User: The target is a DUF2262 domain-containing protein from Myroides: MKVGLKDFRGSDYDEDILEMDYCFGQQEINICMYCSVEETEEVLREVNQLLVQLEQYDSQAKKHIAEELYLVYSRGIERLSEQQFLSDLNLLSLCFTGHQNVEFSYEGGAYFGSHILSIELIEGKFDRHVAMNG

The starting design is an 83-residue minibinder: MLTVDYEPLSPDRLRVEIHDLYDRVTRIYQVHPNTGEILAYRELDADGVQIGDLDTVPYTVRPRRVRDDEEGRPFYIVTERPQ

The predicted pose of the binder on its target:
């Protein structure tokens, strides 16, 4: 499903951010473009390219989060399956900053409370550490 | 995993602390929340000894306000990028 510049609005928080709501599965997520006016057309193409495979990227991001955090959080407590851990992570937003860089943000679910987990897709790869914000 | 903690000091100044896997503070910034301008910086080693300052900042920092919390305070995602 393609999105166009007309689907984006200026952010209430930052005039340099364009954002929109996008339906992903049963919920809406936030898509943001944080880039210069000159970069907007190219970043919009990056948005549309990623959205074609969003389910696959969401799965890859969650796998990366689990690789870093699942064993730490499942150790020493009740038996927690990786599937249960992953099912509690819900994609909240995608922030596109140009040059094929995208920040994925997840609600923390049962294990991380009100924190937001973020991970970056850098030039098509999830190879940076997960960050916990809040 | 990194933990990012922050505290607004004023409308123009956000204190940001980066914690390592052992919950030790490794980098402390004060940044303008709307521009990302770094106003103060300290880098700490594992023993808490300062090993860097504003002249040696290895990153740019970009706060992004994504929502407000239950008390109406800004919730930020803060991203470091190597420079």
């Amino acid at each position: 499903m393609k999105v166009g510049l007309k689907d984006f609005r200026g952010s209430d928080y930052d005039e340099d951010i364009l954002e929109m709501d996008y339906c992903f599965g049963q919920q809406e997520i936030n898509i943001c473009m944080y880039c210069s006016v000159e970069e907007t057309e190219e970043v919009l193409r990056e948005v549309n390219q990623l959205l074609v495979q969003l389910e696959q990227y969401d799965s890859q991001a969650k796998k990366h989060i689990a690789e870093e955090l699942y064993l730490v959080y499942s150790r020493g407590i009740e038996r927690l399956s990786e599937q249960q851990f992953l099912s509690d992570l819900n994609l909240l937003s995608l922030c596109f900053t140009g040059h094929q860089n995208v920040e994925f943000s997840y609600e923390g679910g049962a294990y991380f409370g009100s924190h937001i987990l973020s991970i970056e897709l850098i030039e098509g790869k999830f190879d940076r550490h997960v960050a916990m914000n809040g | 995993m990194l933990t990012v903690d922050y505290e607004p000091l004023s409308p123009d100044r956000l204190r940001v602390e980066i914690h390592d896997l052992y919950d030790r503070v490794t980098r402390i910034y004060q940044v303008h929340p709307n521009t990302g301008e770094i106003l103060a910086y300290r880098e700490l080693d594992a023993d808490g000894v300062q090993i860097g300052d504003l002249d040696t900042v290895p990153y740019t920092v970009r706060p992004r306000r994504v929502r407000d919390d239950e008390e109406g305070r800004p919730f930020y995602i803060v991203t470091e990028r190597p420079q």

How does it sit on the target?

Expert: The structures and binding changes described here are computed, not measured. The binder's first strand pairs with the backbone of target Val130 and Met132. Its fifth and sixth strands lie across the target's sheet, where binder Arg64, Arg67 and Arg81 form salt bridges with target Glu103, Glu107 and Glu120, respectively. This design is the baseline until a mutant outranks it.

User: What happens to binding when the binder carries M1A and R64N?

Expert: Binder Met1 touches target Leu69 and Met132, with a backbone hydrogen bond to Glu68. Binder Arg64, besides its salt bridge, rests against target Ile17, Cys32 and Cys95. Binding probably deteriorates. The mutant has no reliable placement, and neither mutation can be blamed separately.

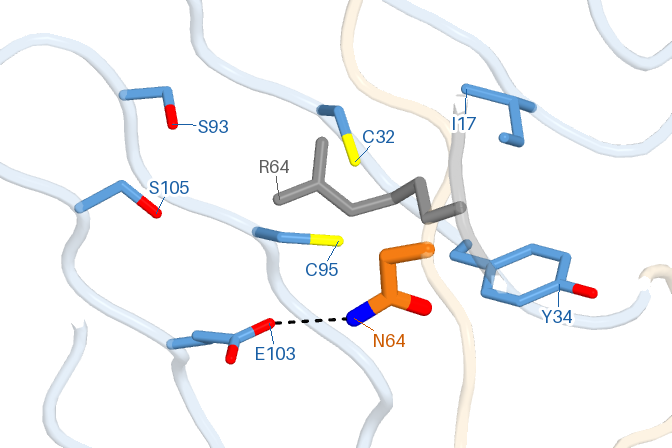
R64N is shown with the old side chain gray, the new one orange, and target residues, including Cys95 and Glu103, blue. The close-ups each come from a single predicted structure, whose polar contacts are dashed; only those that persist from model to model count as bonds in the text.

User: Describe the effect of M1E, which replaces that methionine beside target Leu69 and Met132.

Expert: Decline, as predicted. No dependable arrangement emerges, but a charged side chain plausibly suits those nonpolar neighbors poorly.

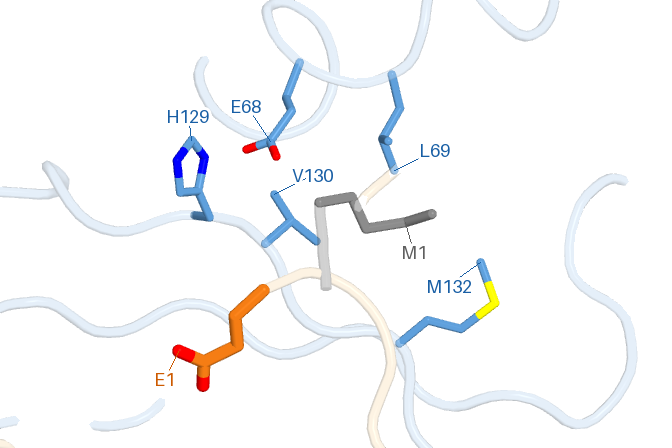
M1E is overlaid on the baseline pose near target Glu68, Leu69 and Met132.

User: Is T79H enhancing, neutral or detrimental for affinity?

Expert: Binder Thr79 hydrogen-bonds to target Glu103 and touches Glu120. The mutation is predicted to be detrimental. The new contacts are uncertain, though a bulky ring may fail to reproduce the small hydroxyl's bond.

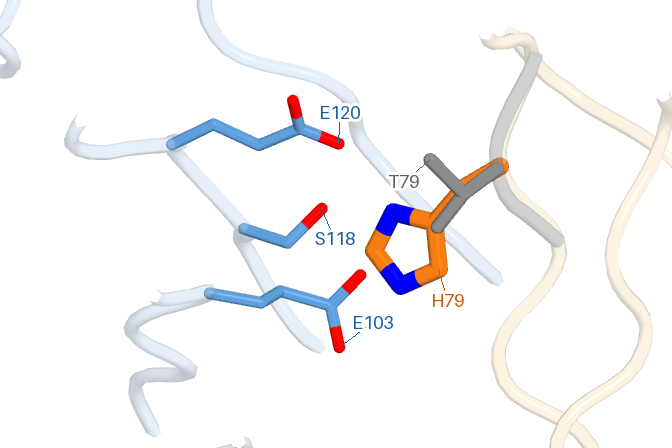
T79H is overlaid on the baseline pose near target Glu103, Ser118 and Glu120.

User: Does T3G leave binding better or worse than the baseline?

Expert: Binder Thr3 only grazes target Met132, and predicted binding looks about equal after the mutation. Glycine's contact is just as faint, suggesting that threonine contributes little. Mutants that tie are not carried forward.

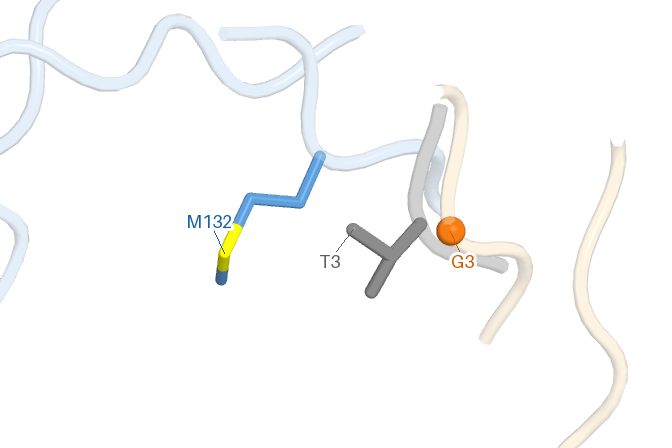
T3G is shown beside target Met132.

User: Would R64T, replacing the arginine that pairs with target Glu103, disrupt binding?

Expert: Yes, binding is expected to weaken. The binder cannot be placed with confidence, but threonine lacks both arginine's charge and its reach toward target Ile17, Cys32 and Cys95, which may explain the loss.

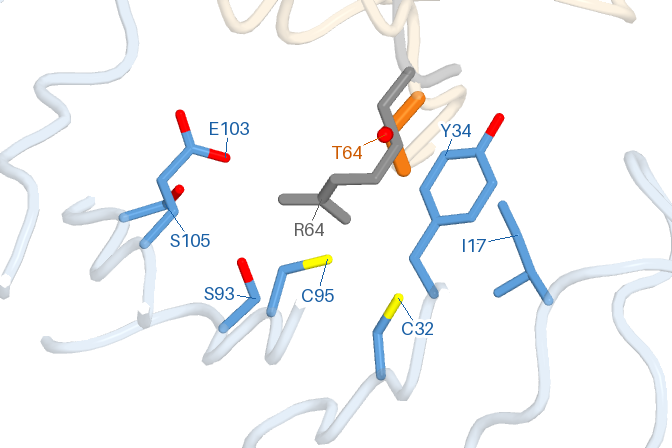
R64T is shown among target Ile17, Cys32, Cys95 and Glu103.

User: What happens to binding with V4I?

Expert: Binder Val4 shares a backbone hydrogen bond with target Met132. Binding probably stays level. Isoleucine keeps that bond and reaches target Ala131, while binder Phe75 and Ile77 lose contact with target Asn133. The gain and losses may cancel.

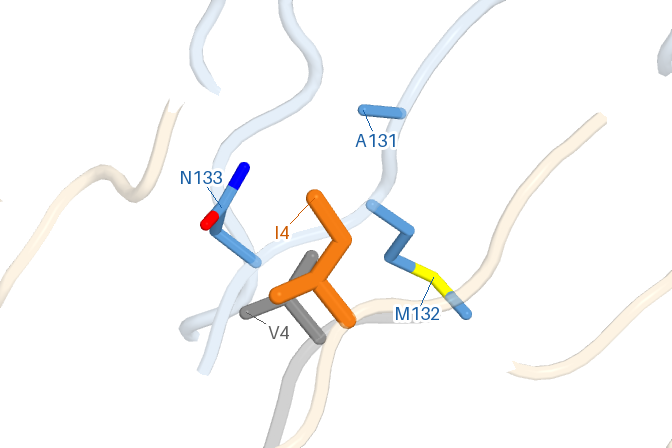
V4I is shown alongside target Ala131, Met132 and Asn133.

User: Give me a verdict on L2I combined with R64E.

Expert: Binder Leu2 pairs with the backbone of target Val130 and Met132, and binder Arg64 with the charge of target Glu103. The predicted verdict is decline. No trustworthy pose results. Repulsion between the glutamates is plausible, but L2I could also contribute.

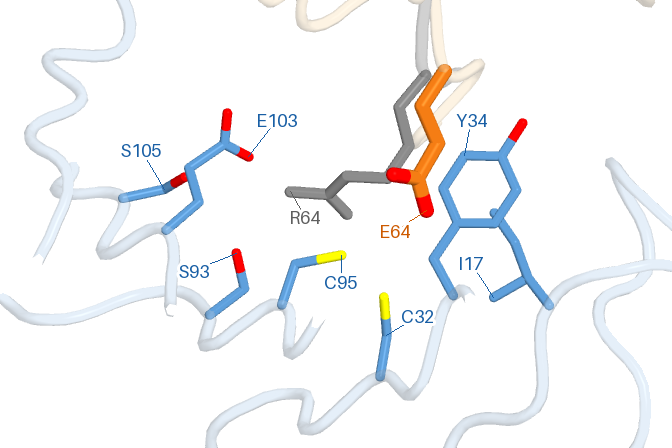
R64E is overlaid on the baseline pose near target Cys95, Glu103 and Ser105.

User: Classify R65K: enhancing, neutral or detrimental?

Expert: Binder Arg65 lies against target Tyr13. The mutation is computed to be detrimental, and the binder's position becomes uncertain. Lysine keeps the charge, so arginine's flat guanidinium group may be what suits the aromatic ring.

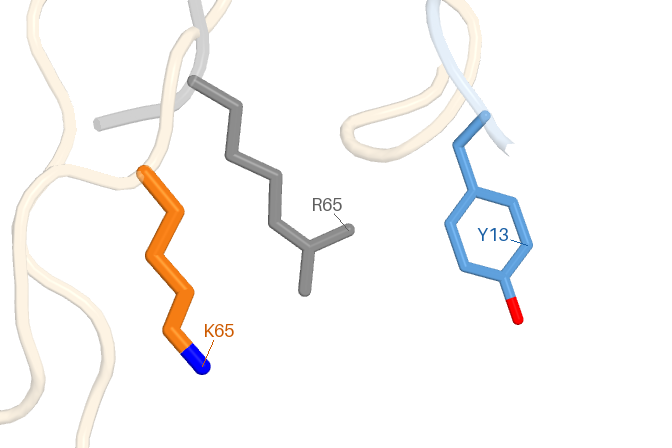
R65K is shown next to target Tyr13.

User: Tell me whether I77Y makes binding better or worse.

Expert: Binder Ile77 sits against target Ile116 and Asn133. Predicted binding is worse with tyrosine. Its contacts are unresolved, but the ring may be too large to fit against the target's sheet.

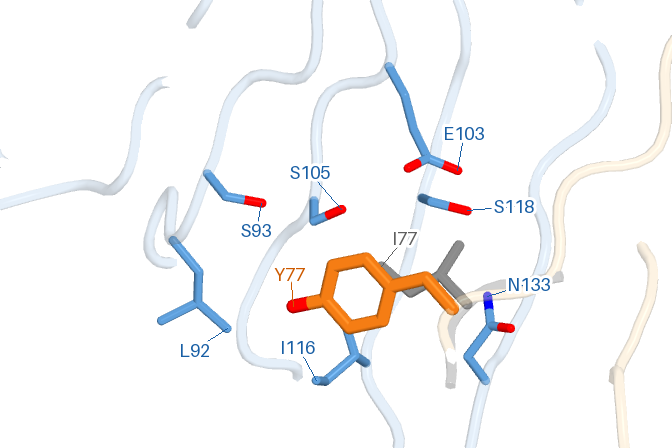
I77Y is shown among target Glu103, Ile116, Ser118 and Asn133.

User: Would Y76F disrupt binding?

Expert: Binder Tyr76 only skims target Asn133, and modelled binding looks undisturbed by the mutation. Phenylalanine is equally peripheral, so the hydroxyl seems dispensable.

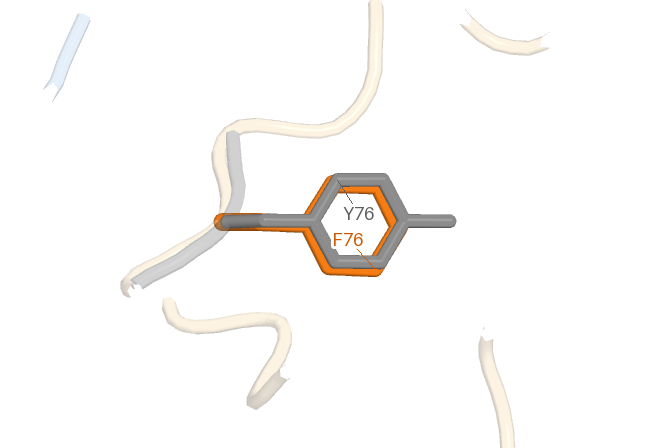
Y76F is shown with no target residue near enough to draw.

User: What happens with L2Y and V4E together, at the two binder residues that pair with the backbone of target Met132?

Expert: Binding probably deteriorates, and no clear docking emerges. Added bulk or charge might disturb the strand pairing, but the two effects cannot be separated.

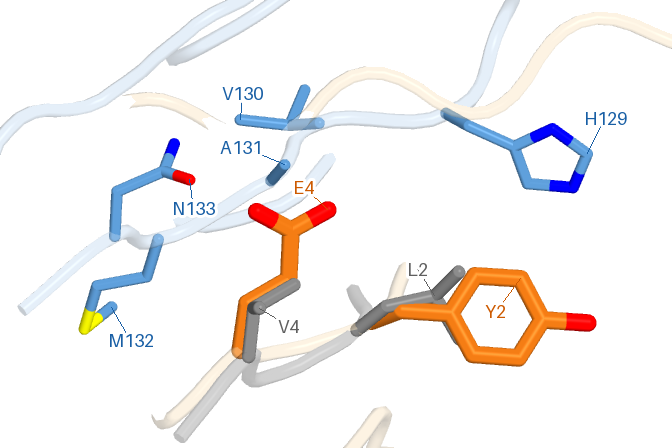
L2Y and V4E are shown along target His129 through Asn133.

User: What does I77V do at the position facing target Ile116 and Asn133?

Expert: Improvement, by prediction. Valine keeps both contacts and adds target Glu103 and Ser118. Binder Tyr6 now touches target Asn133 and pairs with the backbone of Gly134, both of which binder Phe75 leaves, and binder Leu21 meets target His129. The smaller side chain may let the binder settle closer. This mutant becomes the baseline.

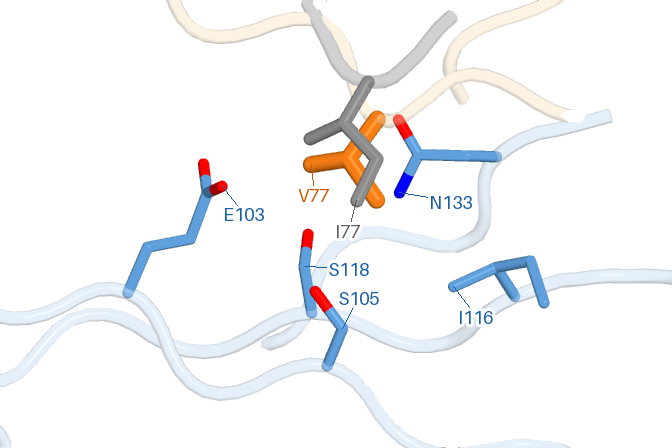
I77V is shown among target Glu103, Ile116, Ser118 and Asn133.

User: How would you classify V77W, replacing that valine next to target Ile116 and Ser118?

Expert: Strongly detrimental in the prediction, with no credible placement. As with tyrosine, there is probably too little room for an aromatic side chain.

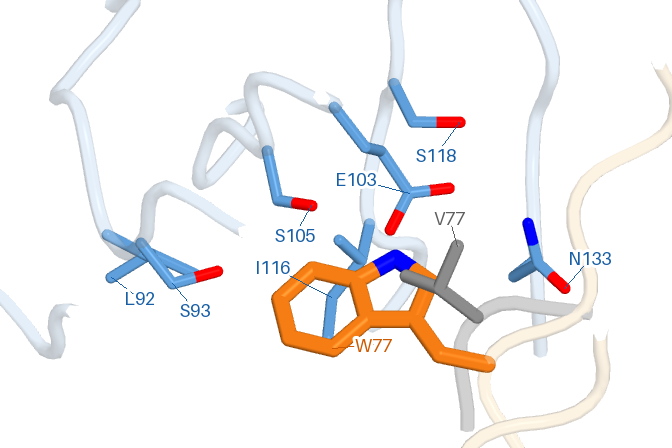
V77W is shown among target Glu103, Ser105, Ile116 and Asn133.

User: Is binding better or worse with T3L, where threonine brushes target Met132?

Expert: Probably better. Leucine makes real contact with target Met132, a nonpolar pairing that threonine and glycine seem too short to achieve. Binder Tyr22 gains hydrogen bonds to target Glu68 and the Val130 backbone and touches His129, while the recent contacts of binder Tyr6 and Leu21 disappear. T3L joins I77V in the baseline.

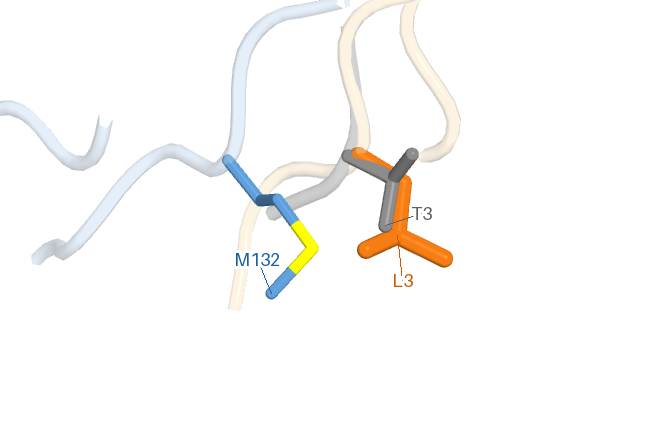
T3L is shown beside target Met132.

User: Would T79V, at the threonine that hydrogen-bonds to target Glu103, disrupt binding?

Expert: Yes, predicted binding falls. Valine still touches target Glu103 but cannot hydrogen-bond to it. Since the two side chains are similar in shape, the hydroxyl is likely what matters.

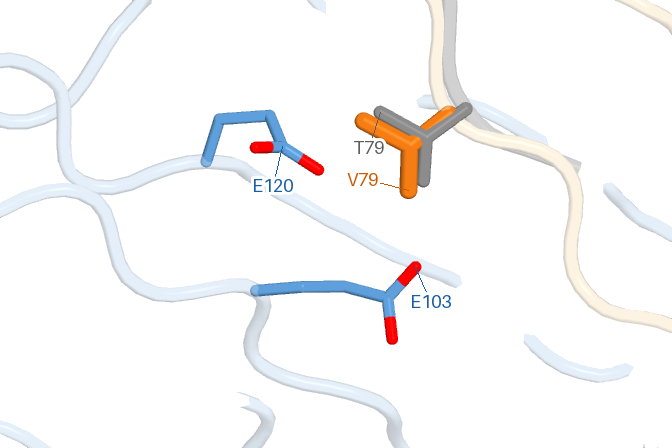
T79V is shown near target Glu103 and Glu120.

User: What happens to binding with V77K?

Expert: Binder Val77 now contacts target Glu103, Ile116 and Asn133. Binding probably deteriorates, even though lysine forms a salt bridge with target Glu103 and a hydrogen bond to Ser105. Binder Val4 and Tyr6 lose their hold on target Gly134, and binder Arg64 its hydrogen bond to target Ser93. Accommodating the long side chain may cost more than it gains.

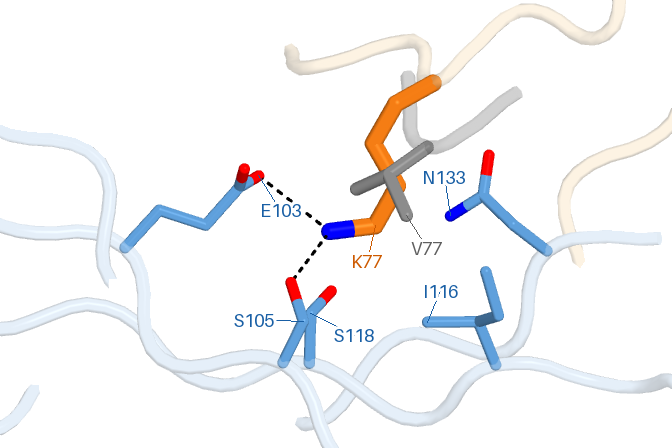
V77K is shown among target Glu103, Ser105 and Ile116.

User: Sum up N34R with F75S.

Expert: Binder Asn34, in a loop, scarcely reaches target Tyr13 and Asp14, while binder Phe75 contacts target Ser114, His115, Ile116, Asn133 and Gly134. The prediction is improvement, and a large one. Binder Arg34 only brushes target Tyr13, Asp14, Glu15 and Tyr34, and binder Ser75 grazes target Ile116. Elsewhere, binder Arg64 gains a hydrogen bond to target Ser105, and binder Val66 meets target Ile116. Removing the ring may let the fifth strand seat better, and arginine may suit the acidic target loop, but neither mutation can be credited alone. Both enter the baseline.

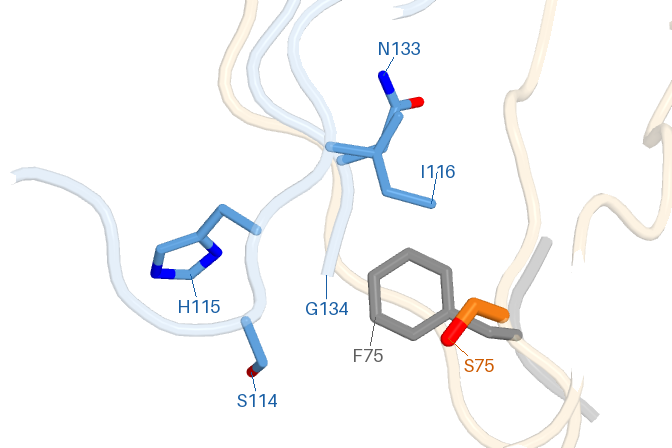
F75S is shown near target Ser114, His115, Ile116, Asn133 and Gly134.

User: Classify R81T, which replaces the arginine paired with target Glu120.

Expert: Neutral, as computed. Threonine makes no lasting target contact, but binder Thr79 gains a hydrogen bond to target Glu120, perhaps compensating. The baseline keeps arginine.

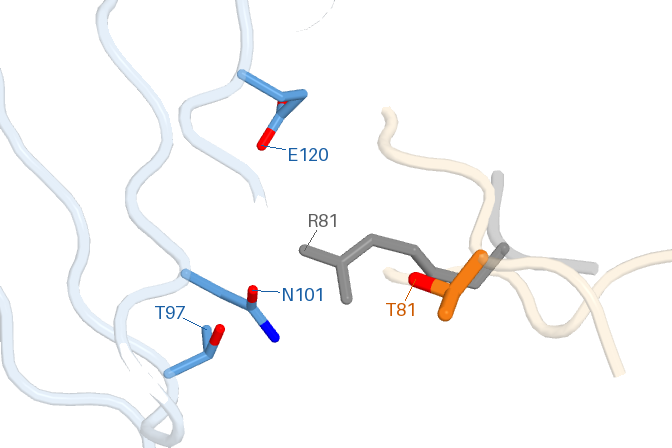
R81T is shown near target Thr97, Asn101 and Glu120.

User: Does D68Y leave binding better or worse?

Expert: Binder Asp68 touches and hydrogen-bonds to target Tyr13. Predicted binding is far worse with the mutation. The new tyrosine finds no stable target partner. Binder Met1 loses target Met132 and binder Tyr22 loses target Glu68, although binder Tyr6 gains target Asn133. The aspartate's bond may help position the whole binder.

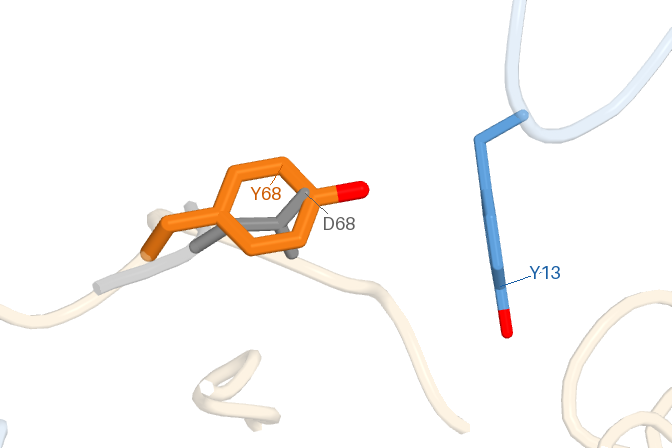
D68Y is shown beside target Tyr13.

User: Which design ranks best overall?

Expert: The mutant carrying T3L, N34R, F75S and I77V, which has a confidently modelled interface and is predicted to bind far better than the start: MLLVDYEPLSPDRLRVEIHDLYDRVTRIYQVHPRTGEILAYRELDADGVQIGDLDTVPYTVRPRRVRDDEEGRPSYVVTERPQ

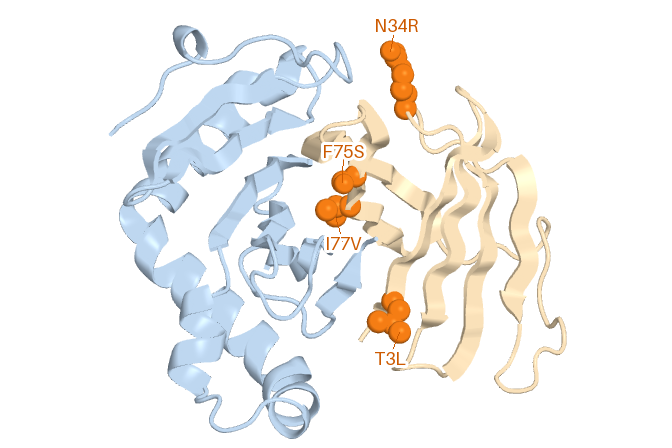
The final complex is shown with the target pale blue, the binder pale orange, and side chains that differ from the start as orange spheres.

User: What does this target want from a binder?

Expert: The predictions favor backbone pairing from binder Leu2 and Val4 to the target's C-terminal stretch, with nonpolar Met1 and Leu3 against target Met132 and binder Tyr22 bonded to target Glu68. Across the sheet, they favor binder Arg64 and the hydroxyl of Thr79 at target Glu103, plus a small nonpolar valine at binder position 77. Binder Arg65 and Asp68 suit target Tyr13. Binder Arg62 and Arg67 add salt bridges, though no mutant tests them.

In the binder, Arg34 and Ser75 are favored as a pair, while V4I, Y76F and R81T are tolerated. The predictions argue against aromatics or lysine at 77, glutamate at 1, histidine or valine at 79, lysine at 65, tyrosine at 68, and giving up the arginine at 64.